The target is a TerB family tellurite resistance protein from an unclassified Butyrivibrio, or possibly one domain of it.

Target sequence: MFLHLLKENEKEAFIDLARLAAACNGSVSEEEEITIEQYCAEMGIPLPMSHAHTLEGVLACFQDSDIRSRKIVVFEIIGLIFADGDFDEKESQFIEMIANALGISIHQVQEMLELTGRYLHVLNDILCVIEDDQFE

Starting minibinder: GPGMSPERWFAEIQREANEETHEEMKENGEEFSAETLIRFMERFFRKFVEEIGKFPGEEIRRLIRLFAQVLASLLLTLISFALL

Backbone model:
Amino acid sequence: MFLHLLKENEKEAFIDLARLAAACNGSVSEEEEITIEQYCAEMGIPLPMSHAHTLEGVLACFQDSDIRSRKIVVFEIIGLIFADGDFDEKESQFIEMIANALGISIHQVQEMLELTGRYLHVLNDILCVIEDDQFE
Amino acid sequence: GPGMSPERWFAEIQREANEETHEEMKENGEEFSAETLIRFMERFFRKFVEEIGKFPGEEIRRLIRLFAQVLASLLLTLISFALL
Repeated sequence: MFLHLLKENEKEAFIDLARLAAACNGSVSEEEEITIEQYCAEMGIPLPMSHAHTLEGVLACFQDSDIRSRKIVVFEIIGLIFADGDFDEKESQFIEMIANALGISIHQVQEMLELTGRYLHVLNDILCVIEDDQFE
Repeated sequence: GPGMSPERWFAEIQREANEETHEEMKENGEEFSAETLIRFMERFFRKFVEEIGKFPGEEIRRLIRLFAQVLASLLLTLISFALL
């Protein structure tokens, strides 16, 4: 949604972070691969090569980022994890760890989670309208 | 190709459309914008429509759901460009 507002030096780092988030419970699903390709399109970058990263190393790329960029990153990672279904304790701990490293309070994370849940509910309602009479 | 899941195919045409749009931007000296995102969407939609018919009905339904999800997100991104 707002990934185009990231600085150029933040865009590849975001993909690295999204890959780590997607792999949180094991392997990256095909649906998560679709979402990562969508992120690249939203940022106007080709898919970066995958290679080994530590979470600490990726988060260091945001150390000079403004608060807007940091909030965008947290929001988009929450959306990625929610798209795979209801998330478990590992995914919740991962979101909290990223948010803490980016200086986003637990209260702000709770607000972001609630907003993401409402957005996905509305999106599902729209998809139900679209699918209504086209599929038997 | 053989053995490729519908979801893998969907991701591949996304990547192809994105790479083609990015190469066009480089050739023309363009920066990323709402206009270049619309060109990506047009390429992706064309690829989707041209090939979707090869899948059986159940797979078509899943692919249309995925397409609608991607389209909704990209439309919100276009709205974000207009507001900001």

All structures and binding effects described here are computed predictions, not measurements.

Trial 1 applies Asn18Phe/His22Phe to the binder's first helix. Asn18 touches target Ala41 and hydrogen-bonds to the Ile45 backbone, while His22 touches target Pro46 and bonds to the Gly44 backbone. The modelled interaction gets much weaker, so the starting design remains the baseline. Both new rings lie against this target loop, but neither can hydrogen-bond to it. Covering backbone groups without satisfying them is a likely cost, though the mutations' shares cannot be separated.

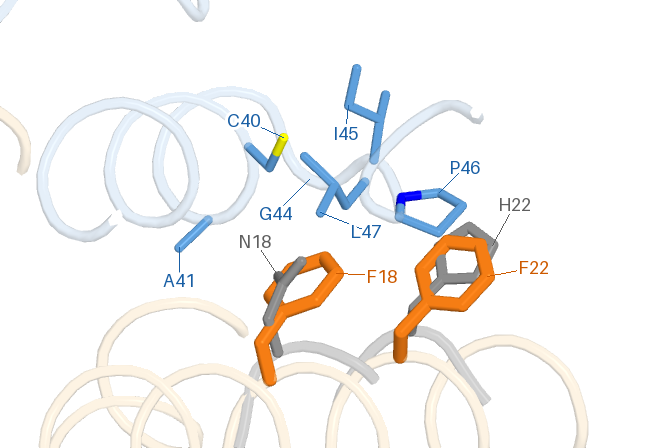
Asn18Phe/His22Phe near target Ala41 and Gly44 to Leu47, with old side chains in gray, new ones in orange and target residues in blue. Throughout, dashed lines are the polar contacts of just the one model drawn; some don't hold up in repeat predictions, and the text doesn't count them.

Trial 2, Phe10Lys, replaces a first-helix ring that rests on target Ile34. It comes out far behind in the prediction and is dropped. The complex can no longer be placed with confidence, which suggests that Ile34 needs a hydrophobic partner here and that a charged one serves poorly.

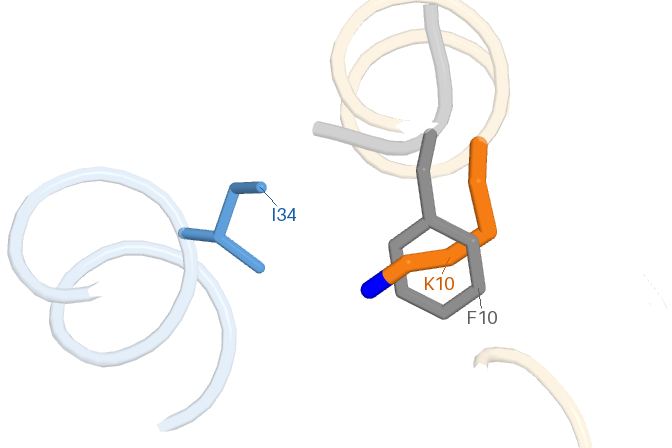
Phe10Lys beside target Ile34.

Trial 3 makes Leu74Met in the third helix, where the leucine only grazes target Gln38 and Glu42. Predicted binding is essentially unchanged, and Leu74 stays. Methionine reaches both residues more fully, but nonpolar contact with these polar side chains seems to be worth little.

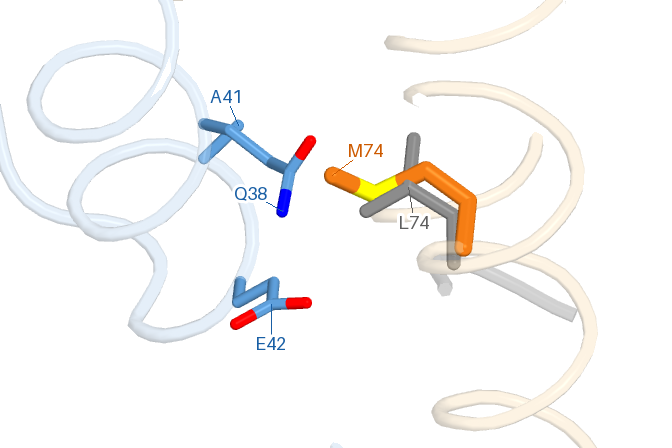
Leu74Met with target Gln38, Ala41 and Glu42.

In trial 4, Phe32His alters a binder loop residue lying across target Glu42, Met43 and Gly44. The modelled interaction gets stronger, and this becomes the baseline. Histidine keeps those contacts and adds hydrogen bonds to the backbone of Glu42 and Gly44. A compact polar ring probably suits the exposed backbone at the end of this target helix.

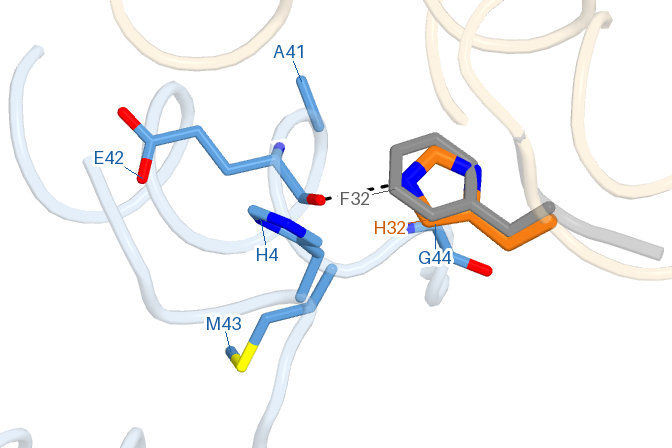
Phe32His with target Ala41 to Gly44.

Trial 5 tests Ala11Thr at a first-helix position that hardly reaches target Ile34 and Glu37. The prediction stays level, so the alanine is retained. Threonine meets target Glu33 and Glu37 but forms no hydrogen bond with them, which may be why it adds nothing.

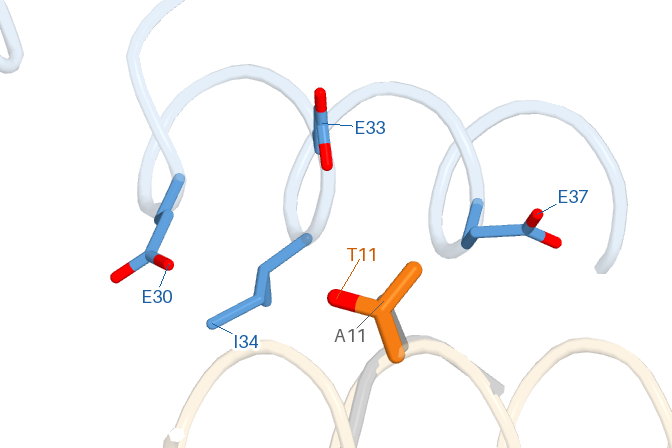
Ala11Thr near target Glu33, Ile34 and Glu37.

Trial 6 combines Phe40Tyr/Phe81His. Phe40, in the binder's second helix, touches target Ala41, and Phe81, in the third, touches target His4. Expected binding is about the same, and neither mutation is kept. Each new ring retains the old partner, so both sites appear to tolerate some polarity.

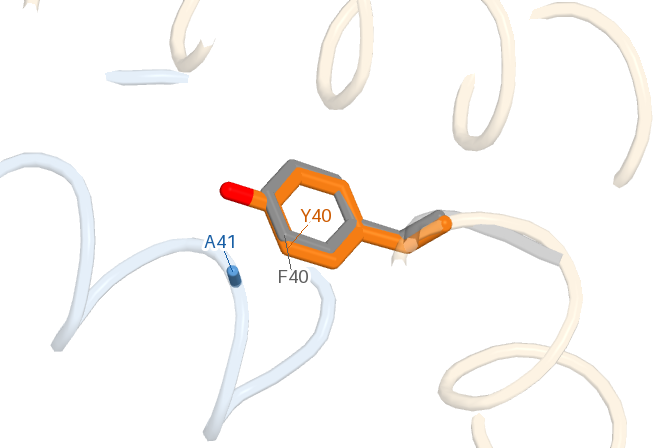
Phe40Tyr beside target Ala41.

Trial 7 introduces Leu74Phe, where the leucine now sits against target Glu42. The design comes out even with the baseline, which stands. The ring spreads over target Gln38, Ala41 and Glu42, but as with methionine, wider coverage here does not appear to pay.

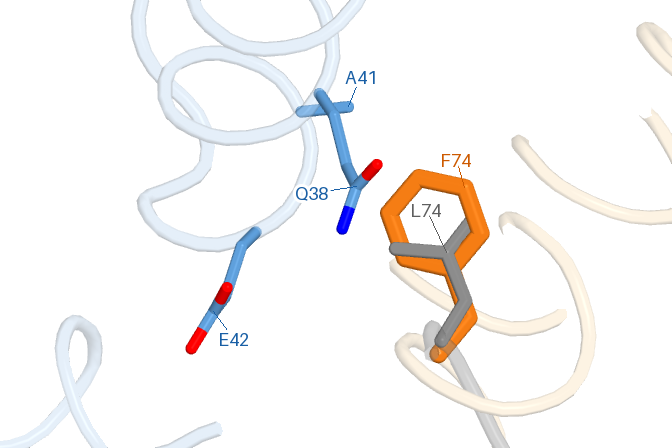
Leu74Phe with target Gln38, Ala41 and Glu42.

Trial 8 is His32Tyr/Leu76Phe. His32 holds the target backbone at Glu42 and Gly44, and Leu76, in the third helix, rests against target Met1 and Tyr119. This variant is expected to be a weaker binder and is set aside. Tyrosine bonds to the backbone of Ala41 and Glu42, giving up Gly44, while Phe76 keeps the leucine's partners. Either the shifted bonding or the added bulk could be responsible.

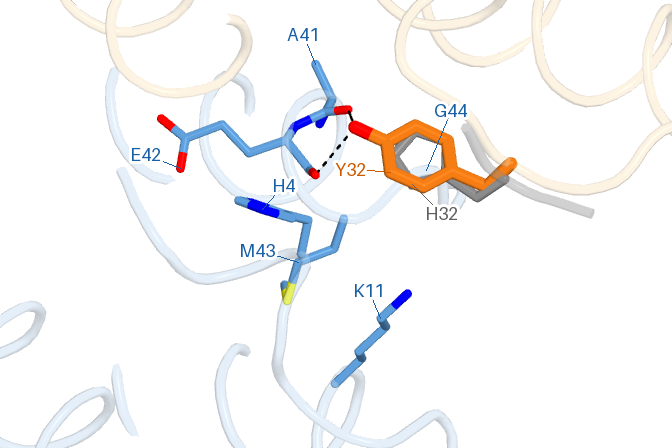
His32Tyr with target Ala41 to Gly44.

In trial 9, Ser5Asn/Arg65Asn changes a loop serine hydrogen-bonded to target Glu30 and a third-helix arginine forming a salt bridge with target Glu131. The pair comes out behind in the prediction and is discarded. Asn5 scarcely reaches Glu30, Asn65 has no lasting target contact, and binder Arg8 loses its salt bridge to target Glu33. Losing partners for these acidic residues is the likely cause, although binder His32 also shifts its contacts.

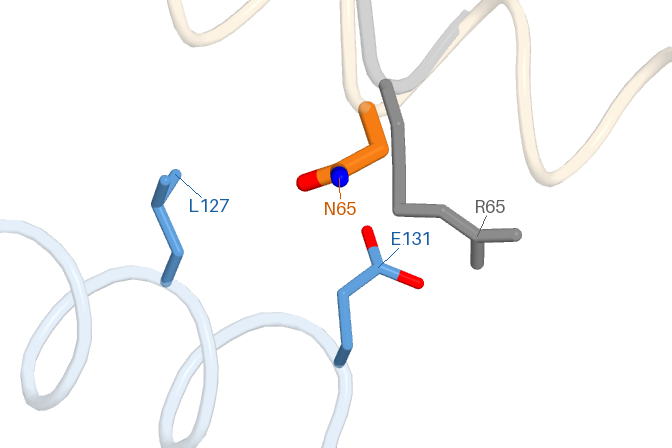
Arg65Asn near target Leu127 and Glu131.

Trial 10 makes His22Tyr/Ser80Thr. In this baseline, His22 touches only target Pro46. Ser80, in the third helix, touches target Phe2 and hydrogen-bonds to His4 and the Met1 backbone. The design is expected to be a stronger binder, and both mutations join the baseline. Tyrosine covers target Ile45 as well as Pro46, while threonine keeps the serine's bonds and adds a methyl group. Either could help by burying more nonpolar surface at no cost in hydrogen bonds.

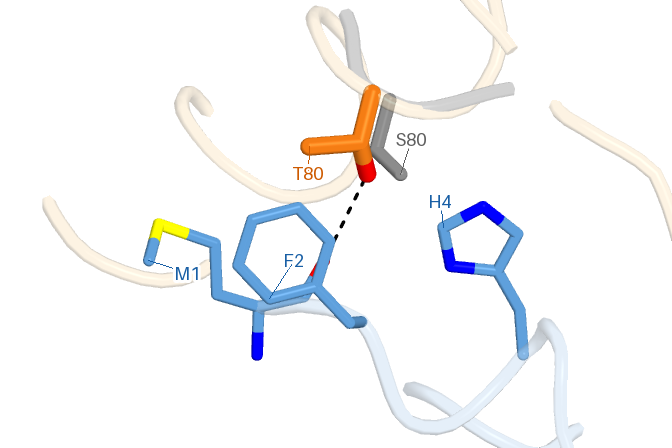
Ser80Thr with target Met1, Phe2 and His4.

Trial 11, Gln69Lys/Phe81Met, changes third-helix residues that touch target Leu127 and His4, respectively. The modelled interaction holds steady, and the baseline is unchanged. Lysine only brushes Leu127, while methionine preserves the His4 contact, suggesting that position 81 does not require a ring.

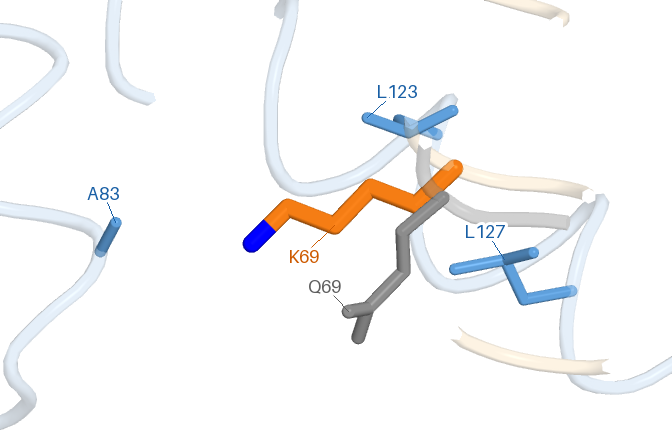
Gln69Lys near target Leu123 and Leu127.

Trial 12 brings together Arg8His/Gln14Phe/Phe81His. In the first helix, Arg8 forms a salt bridge with target Glu33, and Gln14 touches target Ile34 and Glu37 while bonding to the Ile34 backbone. Phe81 touches target His4. The modelled interaction gets weaker, and the set is dropped. His8 loses the salt bridge, Phe14 lies against target Glu37, Gln38 and Ala41 with no hydrogen bond, and His81 still meets His4. Phe81His seemed tolerated in trial 6, so the lost charge pair or the bulky ring at position 14 is the more likely cause.

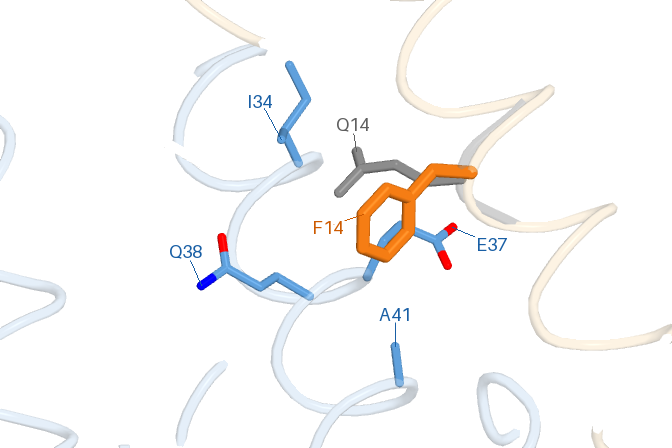
Gln14Phe among target Ile34, Glu37, Gln38 and Ala41.

Trial 13 applies Gln14Ile/Gln69Lys/Ser73Gln. Gln14 bonds to the target's Ile34 backbone and touches Ile34 and Glu37, Gln69 touches target Leu127, and Ser73, in the third helix, hydrogen-bonds to target Gln38 and Glu42. The combination comes out ahead in the prediction and becomes the baseline. Ile14 keeps only the Glu37 contact, and Lys69 lies against target Leu123. Gln73 gives up the serine's bonds but touches target Met1 and Gln38 and hydrogen-bonds to Tyr119. That longer reach is a plausible benefit, though no variant isolates it. The glutamine's backbone bond at position 14 seems dispensable.

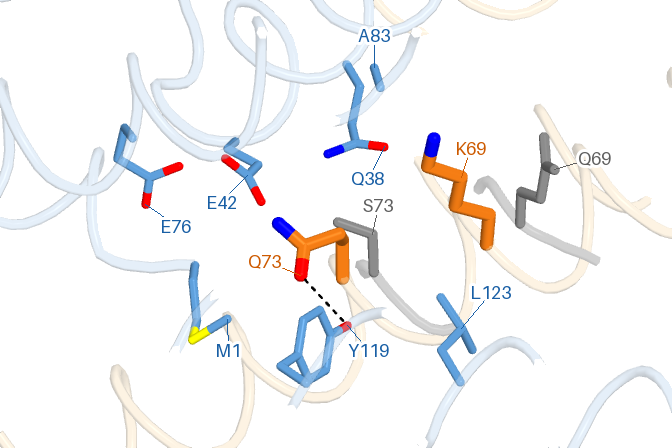
Ser73Gln/Gln69Lys with target Met1, Gln38, Glu42, Tyr119 and Leu123.

Trial 14 makes Glu7Leu/Arg8Lys in the first helix. Glu7 sits close to the like charge of target Glu30, with which Arg8 now forms its salt bridge. Predicted binding hardly moves, and neither mutation is adopted. Leucine removes the repulsion and touches target Glu30, Glu31 and Ile34, but lysine fails to keep the bridge, so a gain and a loss may cancel.

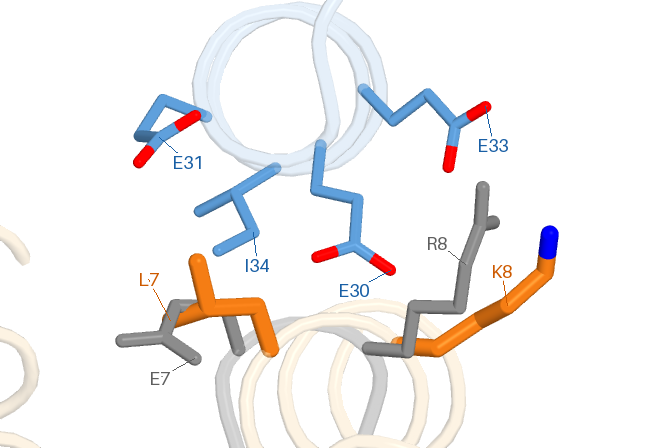
Glu7Leu/Arg8Lys with target Glu30, Glu31, Glu33 and Ile34.

Trial 15 is Arg61Lys/Leu74Phe/Leu75Ile, all in the third helix. Arg61 grazes target Glu131, Leu74 grazes target Gln38 and Glu42, and Leu75 has no consistent target partner. The prediction is level with the baseline, which stays. Lys61 and Ile75 make no lasting contact, and Phe74 meets target Gln38 and Ala41. These positions appear peripheral.

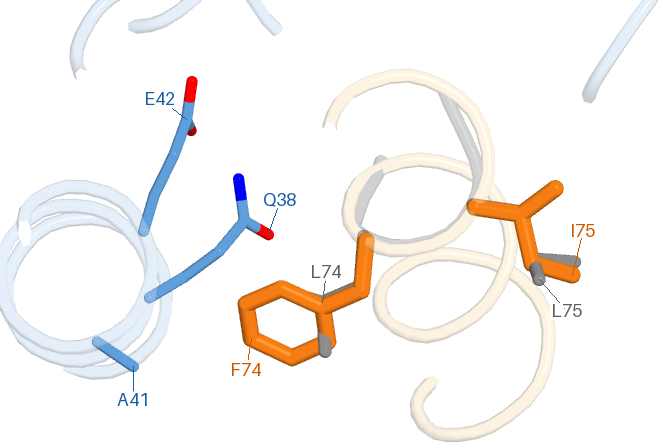
Leu74Phe/Leu75Ile near target Gln38, Ala41 and Glu42.

Trial 16 pairs Asn18Phe/Phe40Tyr. Both original residues touch target Ala41, and Asn18 also bonds to the target's Ile45 backbone. The design is expected to be a weaker binder and is not kept. Tyr40 gains a hydrogen bond to target Gln38, while Phe18 covers Ala41, Gly44 and Ile45 but loses the backbone bond. Since Phe40Tyr seemed tolerated earlier and Asn18Phe also featured in trial 1, losing the asparagine is the likelier explanation.

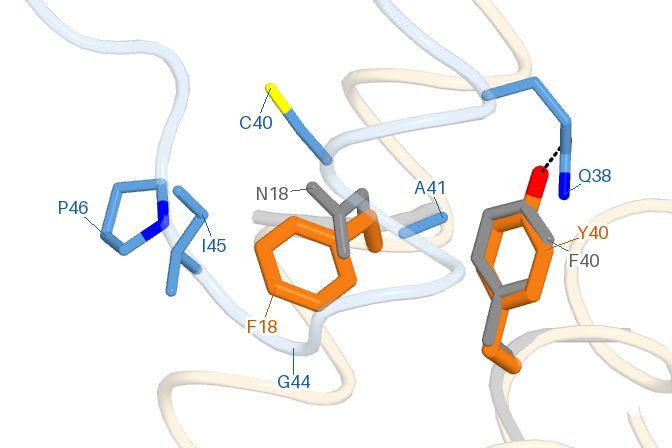
Asn18Phe/Phe40Tyr with target Gln38, Ala41, Gly44 and Ile45.

Trial 17 tests Leu74Phe alone, replacing a leucine in marginal contact with target Gln38 and Glu42. The modelled interaction is about as strong as before, and leucine stays. The ring reaches target Gln38 and Ala41 while binder Val70 loses touch with Gln38, so one contact may simply replace another.

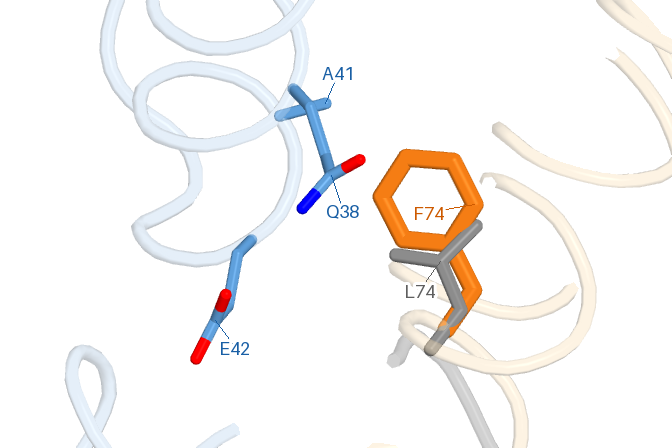
Leu74Phe beside target Gln38, Ala41 and Glu42.

The best design overall is the baseline from trial 13, carrying Gln14Ile/His22Tyr/Phe32His/Gln69Lys/Ser73Gln/Ser80Thr. It comes out far ahead of the start in the prediction, with a confidently modelled interface.

Final minibinder: GPGMSPERWFAEIIREANEETYEEMKENGEEHSAETLIRFMERFFRKFVEEIGKFPGEEIRRLIRLFAKVLAQLLLTLITFALL

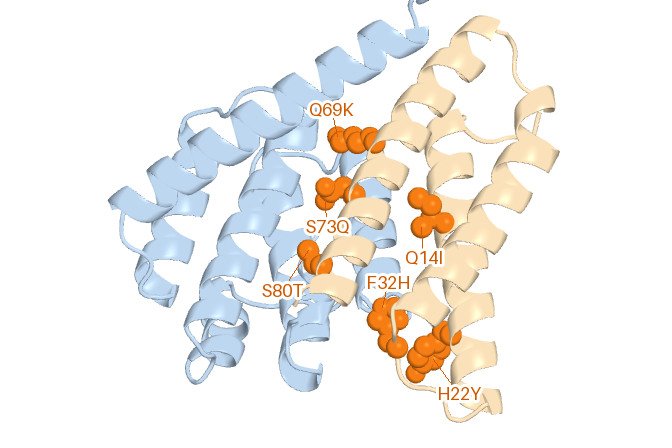
The whole final complex, with the target in pale blue, the binder in pale orange and side chains that differ from the start as orange spheres.

The predictions favor a binder that covers target Ile34 with a hydrophobic residue such as Phe10 and meets the target backbone from Glu42 to Ile45 with compact hydrogen-bonding residues, His32 and Asn18. They also favor keeping Ser5, Arg8 and Arg65 opposite the target's acidic Glu30, Glu33 and Glu131. With support only from combined mutations, they favor Tyr22 over target Pro46, Thr80 at the target's N-terminus, and Ile14, Lys69 and Gln73 against target Glu37, Leu123 and Tyr119, respectively.

The changes to avoid in the binder are lysine at position 10 and, less certainly, phenylalanine at 18 or shorter replacements for Arg8 and Arg65. The substitutions tried at 11, 40, 74 and 81 bring no predicted gain, so added contact alone is a poor guide on this target.